# A nanobody against N-acetylmuramic acid 6-phosphate etherase

The starting design was a 119-residue nanobody, modelled lying across a helix and the neighbouring loops of N-acetylmuramic acid 6-phosphate etherase from Actinomycetes. All structures and binding changes described here were computed, and none was measured.

Target: MPIIYIDGPPGLSQSAKKELVQEVTRAADEAYHVPDVRIWLRETPAADYAQDGVLGAQVRPIATLEAPELSSIETKRRLVARIDAALTAAYDGHADTGSNMVFLNGYPLTQVGFAGRMQSDVPEMVELARQLAG

Starting nanobody: QVQLVESGGGLVQAGGTLKLSCAASGSIESLWALAWYRQAPGKQRELVASIFKESGTLYADSVKGRFTISKDNAENTLYLRMNSLKPEDTAVYYCKAIKYSDHGYDQYWGQGTQVTVSS

The two are predicted to dock like this:
């Protein structure tokens, strides 16, 4: 159940948003092999963005992934590279894509609920998470 | 509401093969996962194998390479092919269906089928 927040400036076309979402979903599917990929595209105008205490700076895109911990550094490297490339392709001309950040926030199944059920209580999910990234 | 009925259990000699079936009362294609569990006498029920809509198959370490989970969406049936059976595989085998929906998590169990492996 990868939960993904993408923060960037407004101004992407609907087709650019669709391509970004598709690329990020495909990258997440290849890394995590778990269902229910959710993506929030969050738009922040430059007037509400600050860099080193200066409001109105050029927005620098960020992707934040909340998902089970990956054990393979090689899988993490590929995932980071694919997400970075997807942000760069989508936001070229709209943001400073040379400074993209990608956060991989691995969560333990004892700290995530879905539909009112602790995910450590779902044996099938525990087994999926155990086998992530080999 | 999904009803599940297991069949194909029985007595078999060690090294033998059995194929378990689990007939579902409704469509299985949209279910998040289907699974086989087993419960040996005096033991807790344990996961044996799972098949996921989007994520393939998983096996308990004790059955990897010997057991194969599969499904037939047209027949709404889940299978477990068990090769190289050992006496420690003796258990009641249960079918489980898991539905994730916007109304939450639902799970459905069959009544079980006995598998006995003689030495």
């Amino acid at each position: 159940m990868p939960i993904i927040y993408i923060d960037g400036p407004p101004g992407l076309s609907q087709s650019a948003k669709k391509e970004l979402v598709q690329e990020v979903t495909r990258a997440a599917d290849e890394a995590y092999h778990v269902p229910d990929v959710r993506i929030w595209l969050r738009e922040t105008p430059a007037a509400d963005y600050a860099q080193d205490g200066v409001l109105g700076a050029q927005v620098r895109p960020i992707a934040t992934l909340e998902a089970p911990e990956l054990s393979s550094i090689e899988t993490k490297r590929r995932l980071v590279a694919r997400i970075d490339a997807a942000l760069t392709a989508a936001y070229d001309g709209h943001a400073d894509t040379g400074s993209n950040m990608v956060f991989l926030n691995g969560y333990p199944l004892t700290q995530v609920g879905f539909a009112g059920r602790m995910q450590s209580d779902v044996p099938e999910m525990v087994e999926l998470a155990r086998q992530l990234a080999g | 509401q999904v009803q599940l009925v297991e069949s194909g259990g029985g007595l078999v000699q060690a090294g033998g093969t059995l194929k378990l079936s689990c007939a579902a009362s409704g469509s299985i294609e949209s279910l998040w996962a289907l699974a086989w569990y087993r419960q040996a006498p005096g033991k807790q029920r344990e996961l044996v194998a799972s098949i996921f809509k989007e994520s393939g198959t998983l096996y308990a370490d004790s059955v990897k390479g010997r057991f194969t989970i599969s499904k037939d969406n047209a027949e709404n049936t889940l299978y477990l092919r068990m090769n190289s059976l050992k006496p420690e595989d003796t258990a009641v085998y249960y079918c489980k269906a898991i539905k994730y929906s916007d109304h939450g998590y639902d799970q459905y169990w069959g009544q079980g089928t006995q598998v006995t492996v003689s030495s």

Numbering is sequential along each chain, with no antibody scheme applied. The target's helical Glu124 sat amid the binder's Trp32, Phe52 and Ile98, hydrogen-bonded to its Tyr37 and salt-bridged to its Lys96. The binder's Leu47 and Leu58 lay along the same helix, while CDR2 reached the target's His33 loop and CDR3 the loop around its Phe114.

Each trial was compared with the reference, meaning the best design up to that point.

## Tyr100Met

The predicted verdict on Tyr100Met was reduced binding. In CDR3, Tyr100 had rested against the target's Phe114, whereas the methionine variant could not be placed reliably. Methionine is hydrophobic but flexible, and probably substituted poorly for a flat ring.

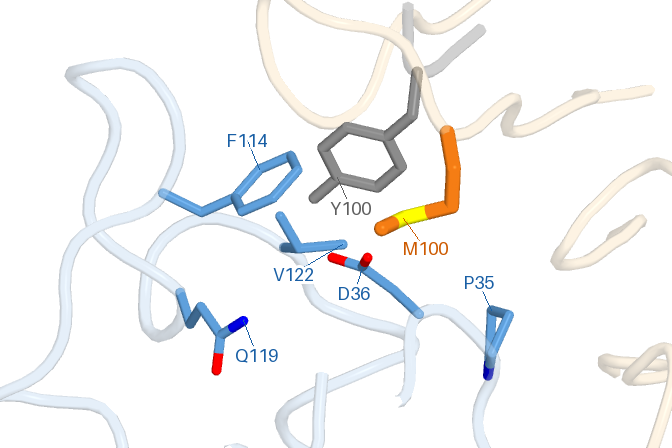
Tyr100Met near the target's Pro35, Phe114 and Gln119, with the old side chain gray, the new one orange and target residues blue. The close-ups each come from a single predicted structure, whose polar contacts are dashed; the text counts only contacts that most of the models share.

## Ile98Asn

Modelled engagement of the target waned with Ile98Asn. This CDR3 isoleucine had flanked the target's Glu124, and without it the pose became uncertain. Asparagine can hydrogen-bond to glutamate, but the site apparently preferred nonpolar bulk.

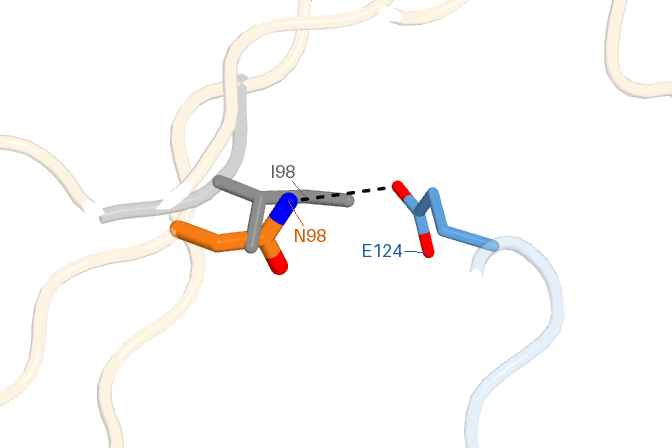
Ile98Asn beside the target's Glu124.

## Tyr100Glu

Per the model, Tyr100Glu probably impaired recognition. No dependable pose emerged. A carboxylate would be an awkward partner for the target's Phe114, although losing the tyrosine ring may have been reason enough.

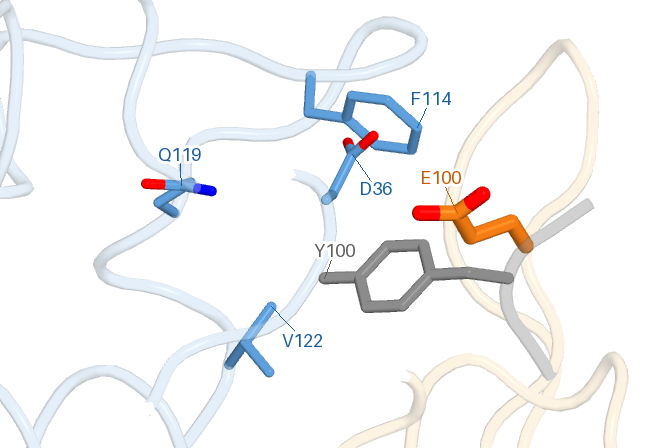
Tyr100Glu with the target's Asp36, Phe114, Gln119 and Val122.

## Tyr100Gly

Tyr100Gly lowered predicted affinity sharply and left the docking unresolved. Glycine offers no side chain to the target's Phe114 and can also loosen a loop, which may explain why it cost more than methionine or glutamate.

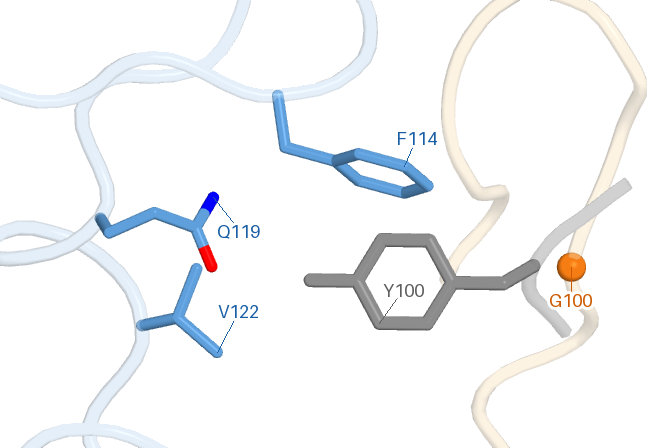
Tyr100Gly laid onto the earlier pose, near the target's Phe114, Gln119 and Val122.

## Trp32Ser + Tyr105Phe + Asp106Leu

The computed verdict on Trp32Ser + Tyr105Phe + Asp106Leu was greatly reduced binding. In CDR1, Trp32 had touched the target's Pro35, Glu124, Met125 and Leu128. In CDR3, Tyr105 had met the target's Arg117 and Val122, while Asp106 had no lasting partner. The variant gave no trustworthy pose. Removing the large indole was the obvious suspect, but the edits could not be separated.

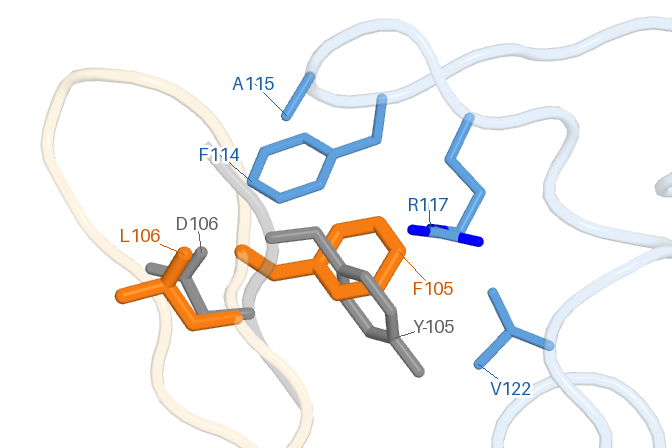
Tyr105Phe and Asp106Leu laid onto the earlier pose, with the target's Phe114, Ala115, Arg117 and Val122.

## Phe52Trp

Predicted engagement persisted essentially unchanged with Phe52Trp. The CDR2 phenylalanine had lain against the target's Glu124 and Leu128; the tryptophan met its Pro35 instead, and the binder shifted.

The binder's Tyr59 backbone gained a hydrogen bond to the target's Gln131, and Tyr100 reached the target's Ala115. Meanwhile, the binder's Trp32 came away from Pro35 and Glu124, and its Tyr37 stopped packing against Glu124. Gains and losses seemed to cancel, and the starting design remained the reference.

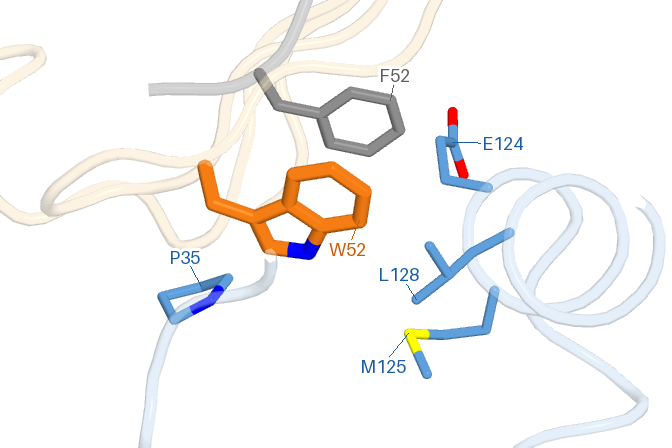
Phe52Trp among the target's Pro35, Glu124, Met125 and Leu128.

## Tyr100Met + Gly104Ile + Tyr105Phe

Per the model, Tyr100Met + Gly104Ile + Tyr105Phe probably impaired recognition. Besides replacing both contacting CDR3 tyrosines, it added a branched side chain where Gly104 had just grazed the target's Ala115. The pose was uncertain. Tyr100Met had been unfavorable alone, so this said little about the other two edits.

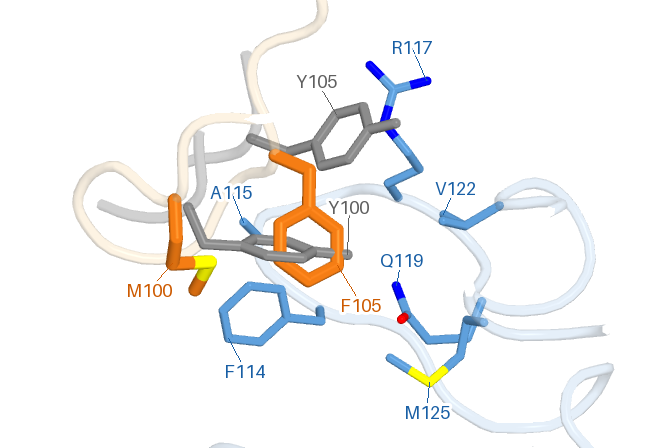
Tyr105Phe and Tyr100Met laid onto the earlier pose, near the target's Phe114, Arg117, Gln119 and Val122.

## Tyr100Asn

Tyr100Asn lowered predicted affinity, again without a reliable pose. Asparagine can form hydrogen bonds but lacks tyrosine's reach and broad face against the target's Phe114. With hydrophobic, charged, minimal and polar replacements all faring worse, the ring looked important.

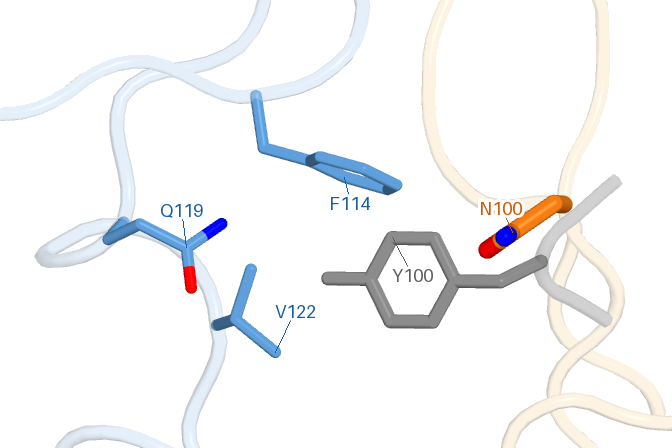
Tyr100Asn with the target's Phe114, Gln119 and Val122.

## Ser55Gly + Gly56Leu + His103Gly

The predicted verdict on Ser55Gly + Gly56Leu + His103Gly was greatly improved binding, and this variant became the reference. In CDR2, Ser55 had hydrogen-bonded to the backbone of the target's His33, and Gly56 had made no stable contact. Afterwards Gly55 was free of the target, Leu56 leaned against His33, and the binder's Trp32 took over hydrogen bonding to the His33 backbone. CDR3 position 103 had no steady partner before or after.

Leucine plausibly supplied a nonpolar surface for the histidine ring while glycine let the turn adjust, but no edit could be credited alone.

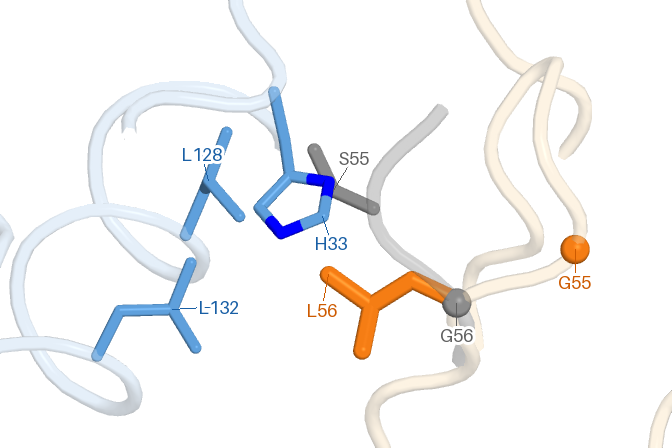
Ser55Gly and Gly56Leu, with the old binder laid onto the new pose, near the target's His33, Leu128 and Leu132.

## Gly104Met

Modelled engagement waned sharply with Gly104Met. The glycine had brushed the target's Phe114 and Ala115, and methionine only skimmed Phe114. The larger changes lay elsewhere. The binder's Tyr100 traded its hydrogen bond to the target's Gln119 for one to Asp36, and Tyr105 left the target's Arg117 for Pro35. The binder's Leu47 also lost the target's Pro123. Glycine probably allowed a CDR3 shape that a bulky side chain disturbed.

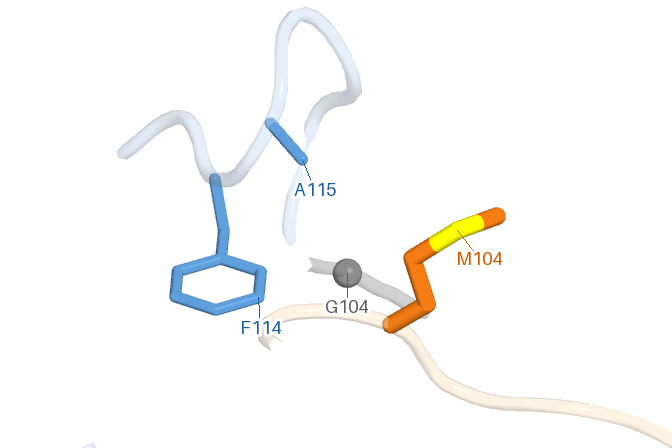
Gly104Met beside the target's Phe114 and Ala115.

## Trp32Tyr

Per the model, Trp32Tyr probably impaired recognition severely. Tyrosine still touched the target's Pro35 and Met125, but lost Glu124 and the hydrogen bond to the His33 backbone. The binder's Leu47, Tyr100 and Tyr105 also gave up contacts, and a salt bridge gained between its Asp61 and the target's Arg130 did not compensate. The indole's breadth and NH donor seemed to span loop and helix in a way tyrosine could not.

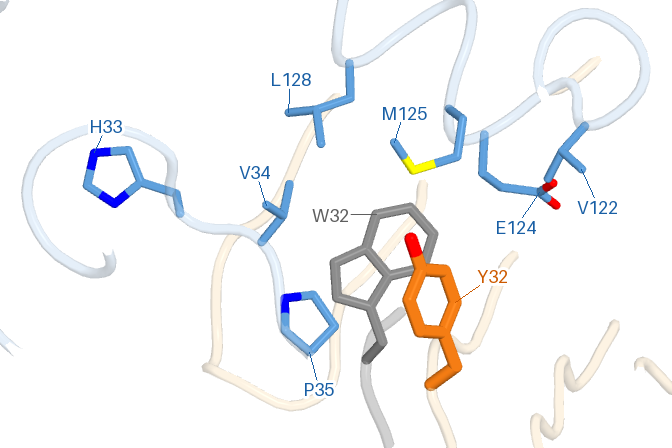
Trp32Tyr amid the target's His33, Pro35, Glu124 and Met125.

## Trp32Ser + Phe52His + Tyr100Met

Trp32Ser + Phe52His + Tyr100Met lowered predicted affinity steeply and left no convincing pose. In this reference, Tyr100 touched the target's Met1, Pro35, Phe114 and Met125 and hydrogen-bonded to its Gln119. That ring went together with the Trp32 indole, while the phenyl beside the target's Glu124 and Leu128 became a more polar imidazole. Too much changed to apportion the loss.

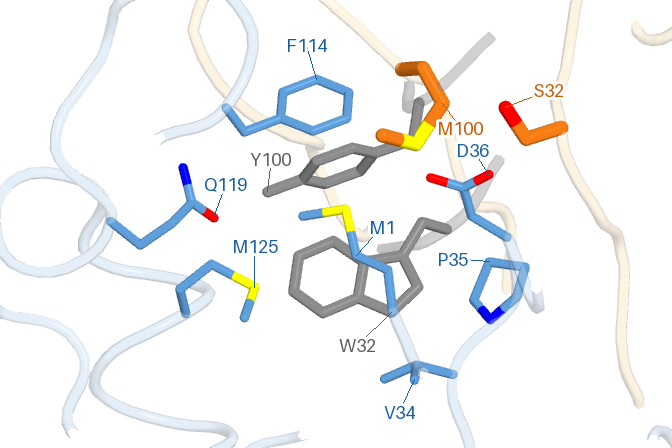
Tyr100Met and Trp32Ser near the target's Met1, Pro35, Phe114, Gln119 and Met125.

## Glu54Thr

The computed verdict on Glu54Thr was improved binding, and the edit was carried into a new reference. The CDR2 glutamate had made no persistent contact. Threonine both hydrogen-bonded to the target's His33 and nestled against it, and the binder's Trp32 gained contact with the target's Val34. A short side chain bearing a hydroxyl and a methyl apparently suited the histidine; removing negative charge near the target's Asp29 may also have helped.

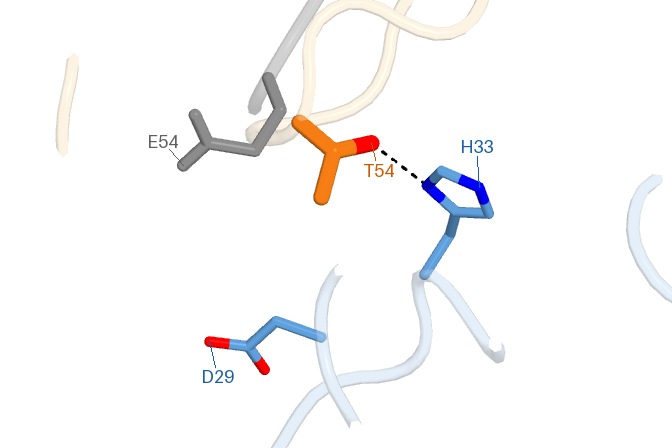
Glu54Thr with the target's Asp29 and His33.

## Leu58Ile + Tyr100Leu + Ser101Ile

Predicted engagement fell markedly with Leu58Ile + Tyr100Leu + Ser101Ile. In CDR2, Ile58 kept leucine's contacts with the target's Glu127, Leu128 and Gln131, while in CDR3, Ile101 lost serine's glancing touch on the target's Phe114. Leu100 retained the target's Pro35 and Phe114 and added Asp36, but gave up Met1, Met125 and the Gln119 hydrogen bond.

The binder's Tyr105 picked up Met1 and Gln119 while abandoning the target's Arg117. Losing Tyr100 was the likeliest cause given the earlier trials, though this combination did not isolate it.

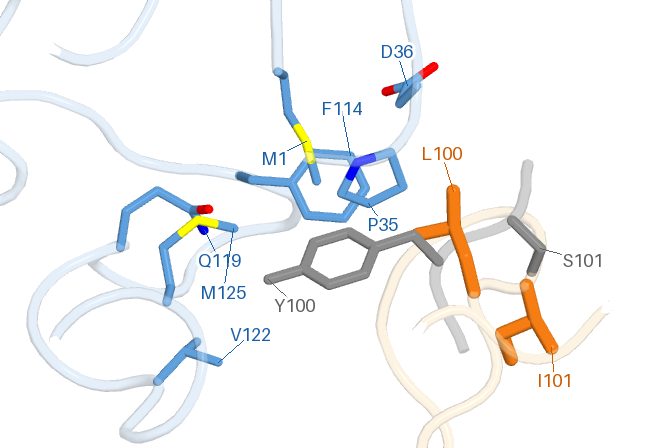
Tyr100Leu and Ser101Ile near the target's Met1, Pro35, Phe114, Gln119 and Met125.

## Leu56Asp

Per the model, Leu56Asp probably weakened recognition greatly. Where leucine had leaned on the target's His33, aspartate hydrogen-bonded to it and touched the target's Leu132. However, the binder's Trp32 and Thr54 both lost their hydrogen bonds to His33, and Trp32 left the target's Val34. The carboxylate seemed to disrupt an arrangement that nonpolar leucine had supported.

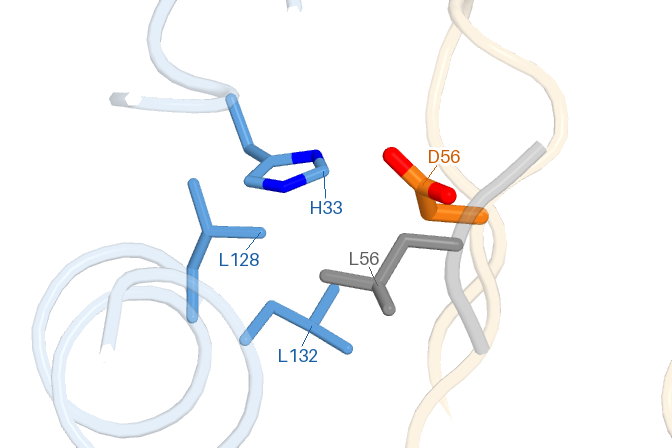
Leu56Asp among the target's His33, Leu128 and Leu132.

## The final design

The best design carried Glu54Thr + Ser55Gly + Gly56Leu + His103Gly. It was predicted to bind far better than the start, through a confidently modelled interface.

Final nanobody: QVQLVESGGGLVQAGGTLKLSCAASGSIESLWALAWYRQAPGKQRELVASIFKTGLTLYADSVKGRFTISKDNAENTLYLRMNSLKPEDTAVYYCKAIKYSDGGYDQYWGQGTQVTVSS

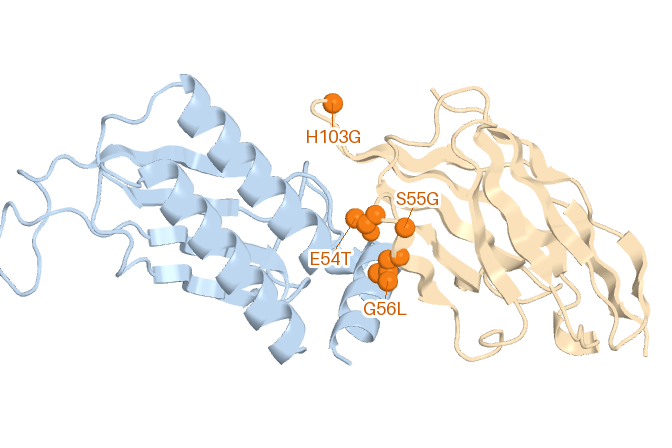
The final complex, with the target pale blue, the binder pale orange and side chains that differ from the start as orange spheres.

## What this target wants

The predictions favored a binder that surrounded the target's Glu124 and held the loops on either side. Around that glutamate, the binder used Tyr37 for a hydrogen bond, Lys96 for a salt bridge, and nonpolar Ile98 and aromatic Phe52 for packing, with Leu47 and Leu58 along the helix. Of these, only Ile98 and Phe52 were varied alone.

At the target's His33 loop, the model favored tryptophan at binder position 32, a small hydroxyl-bearing residue at 54 and hydrophobic leucine at 56, alongside Gly55. Near the target's Phe114 and Gln119, it favored tyrosine's ring and hydroxyl at binder position 100 and glycine at 104, with Tyr105 retained against the target's Arg117 and Val122.

The changes to avoid, on these predictions, were shrinking Trp32, taking the ring from position 100, putting asparagine at 98, adding bulk at 104, and placing acidic side chains at 54 or 56.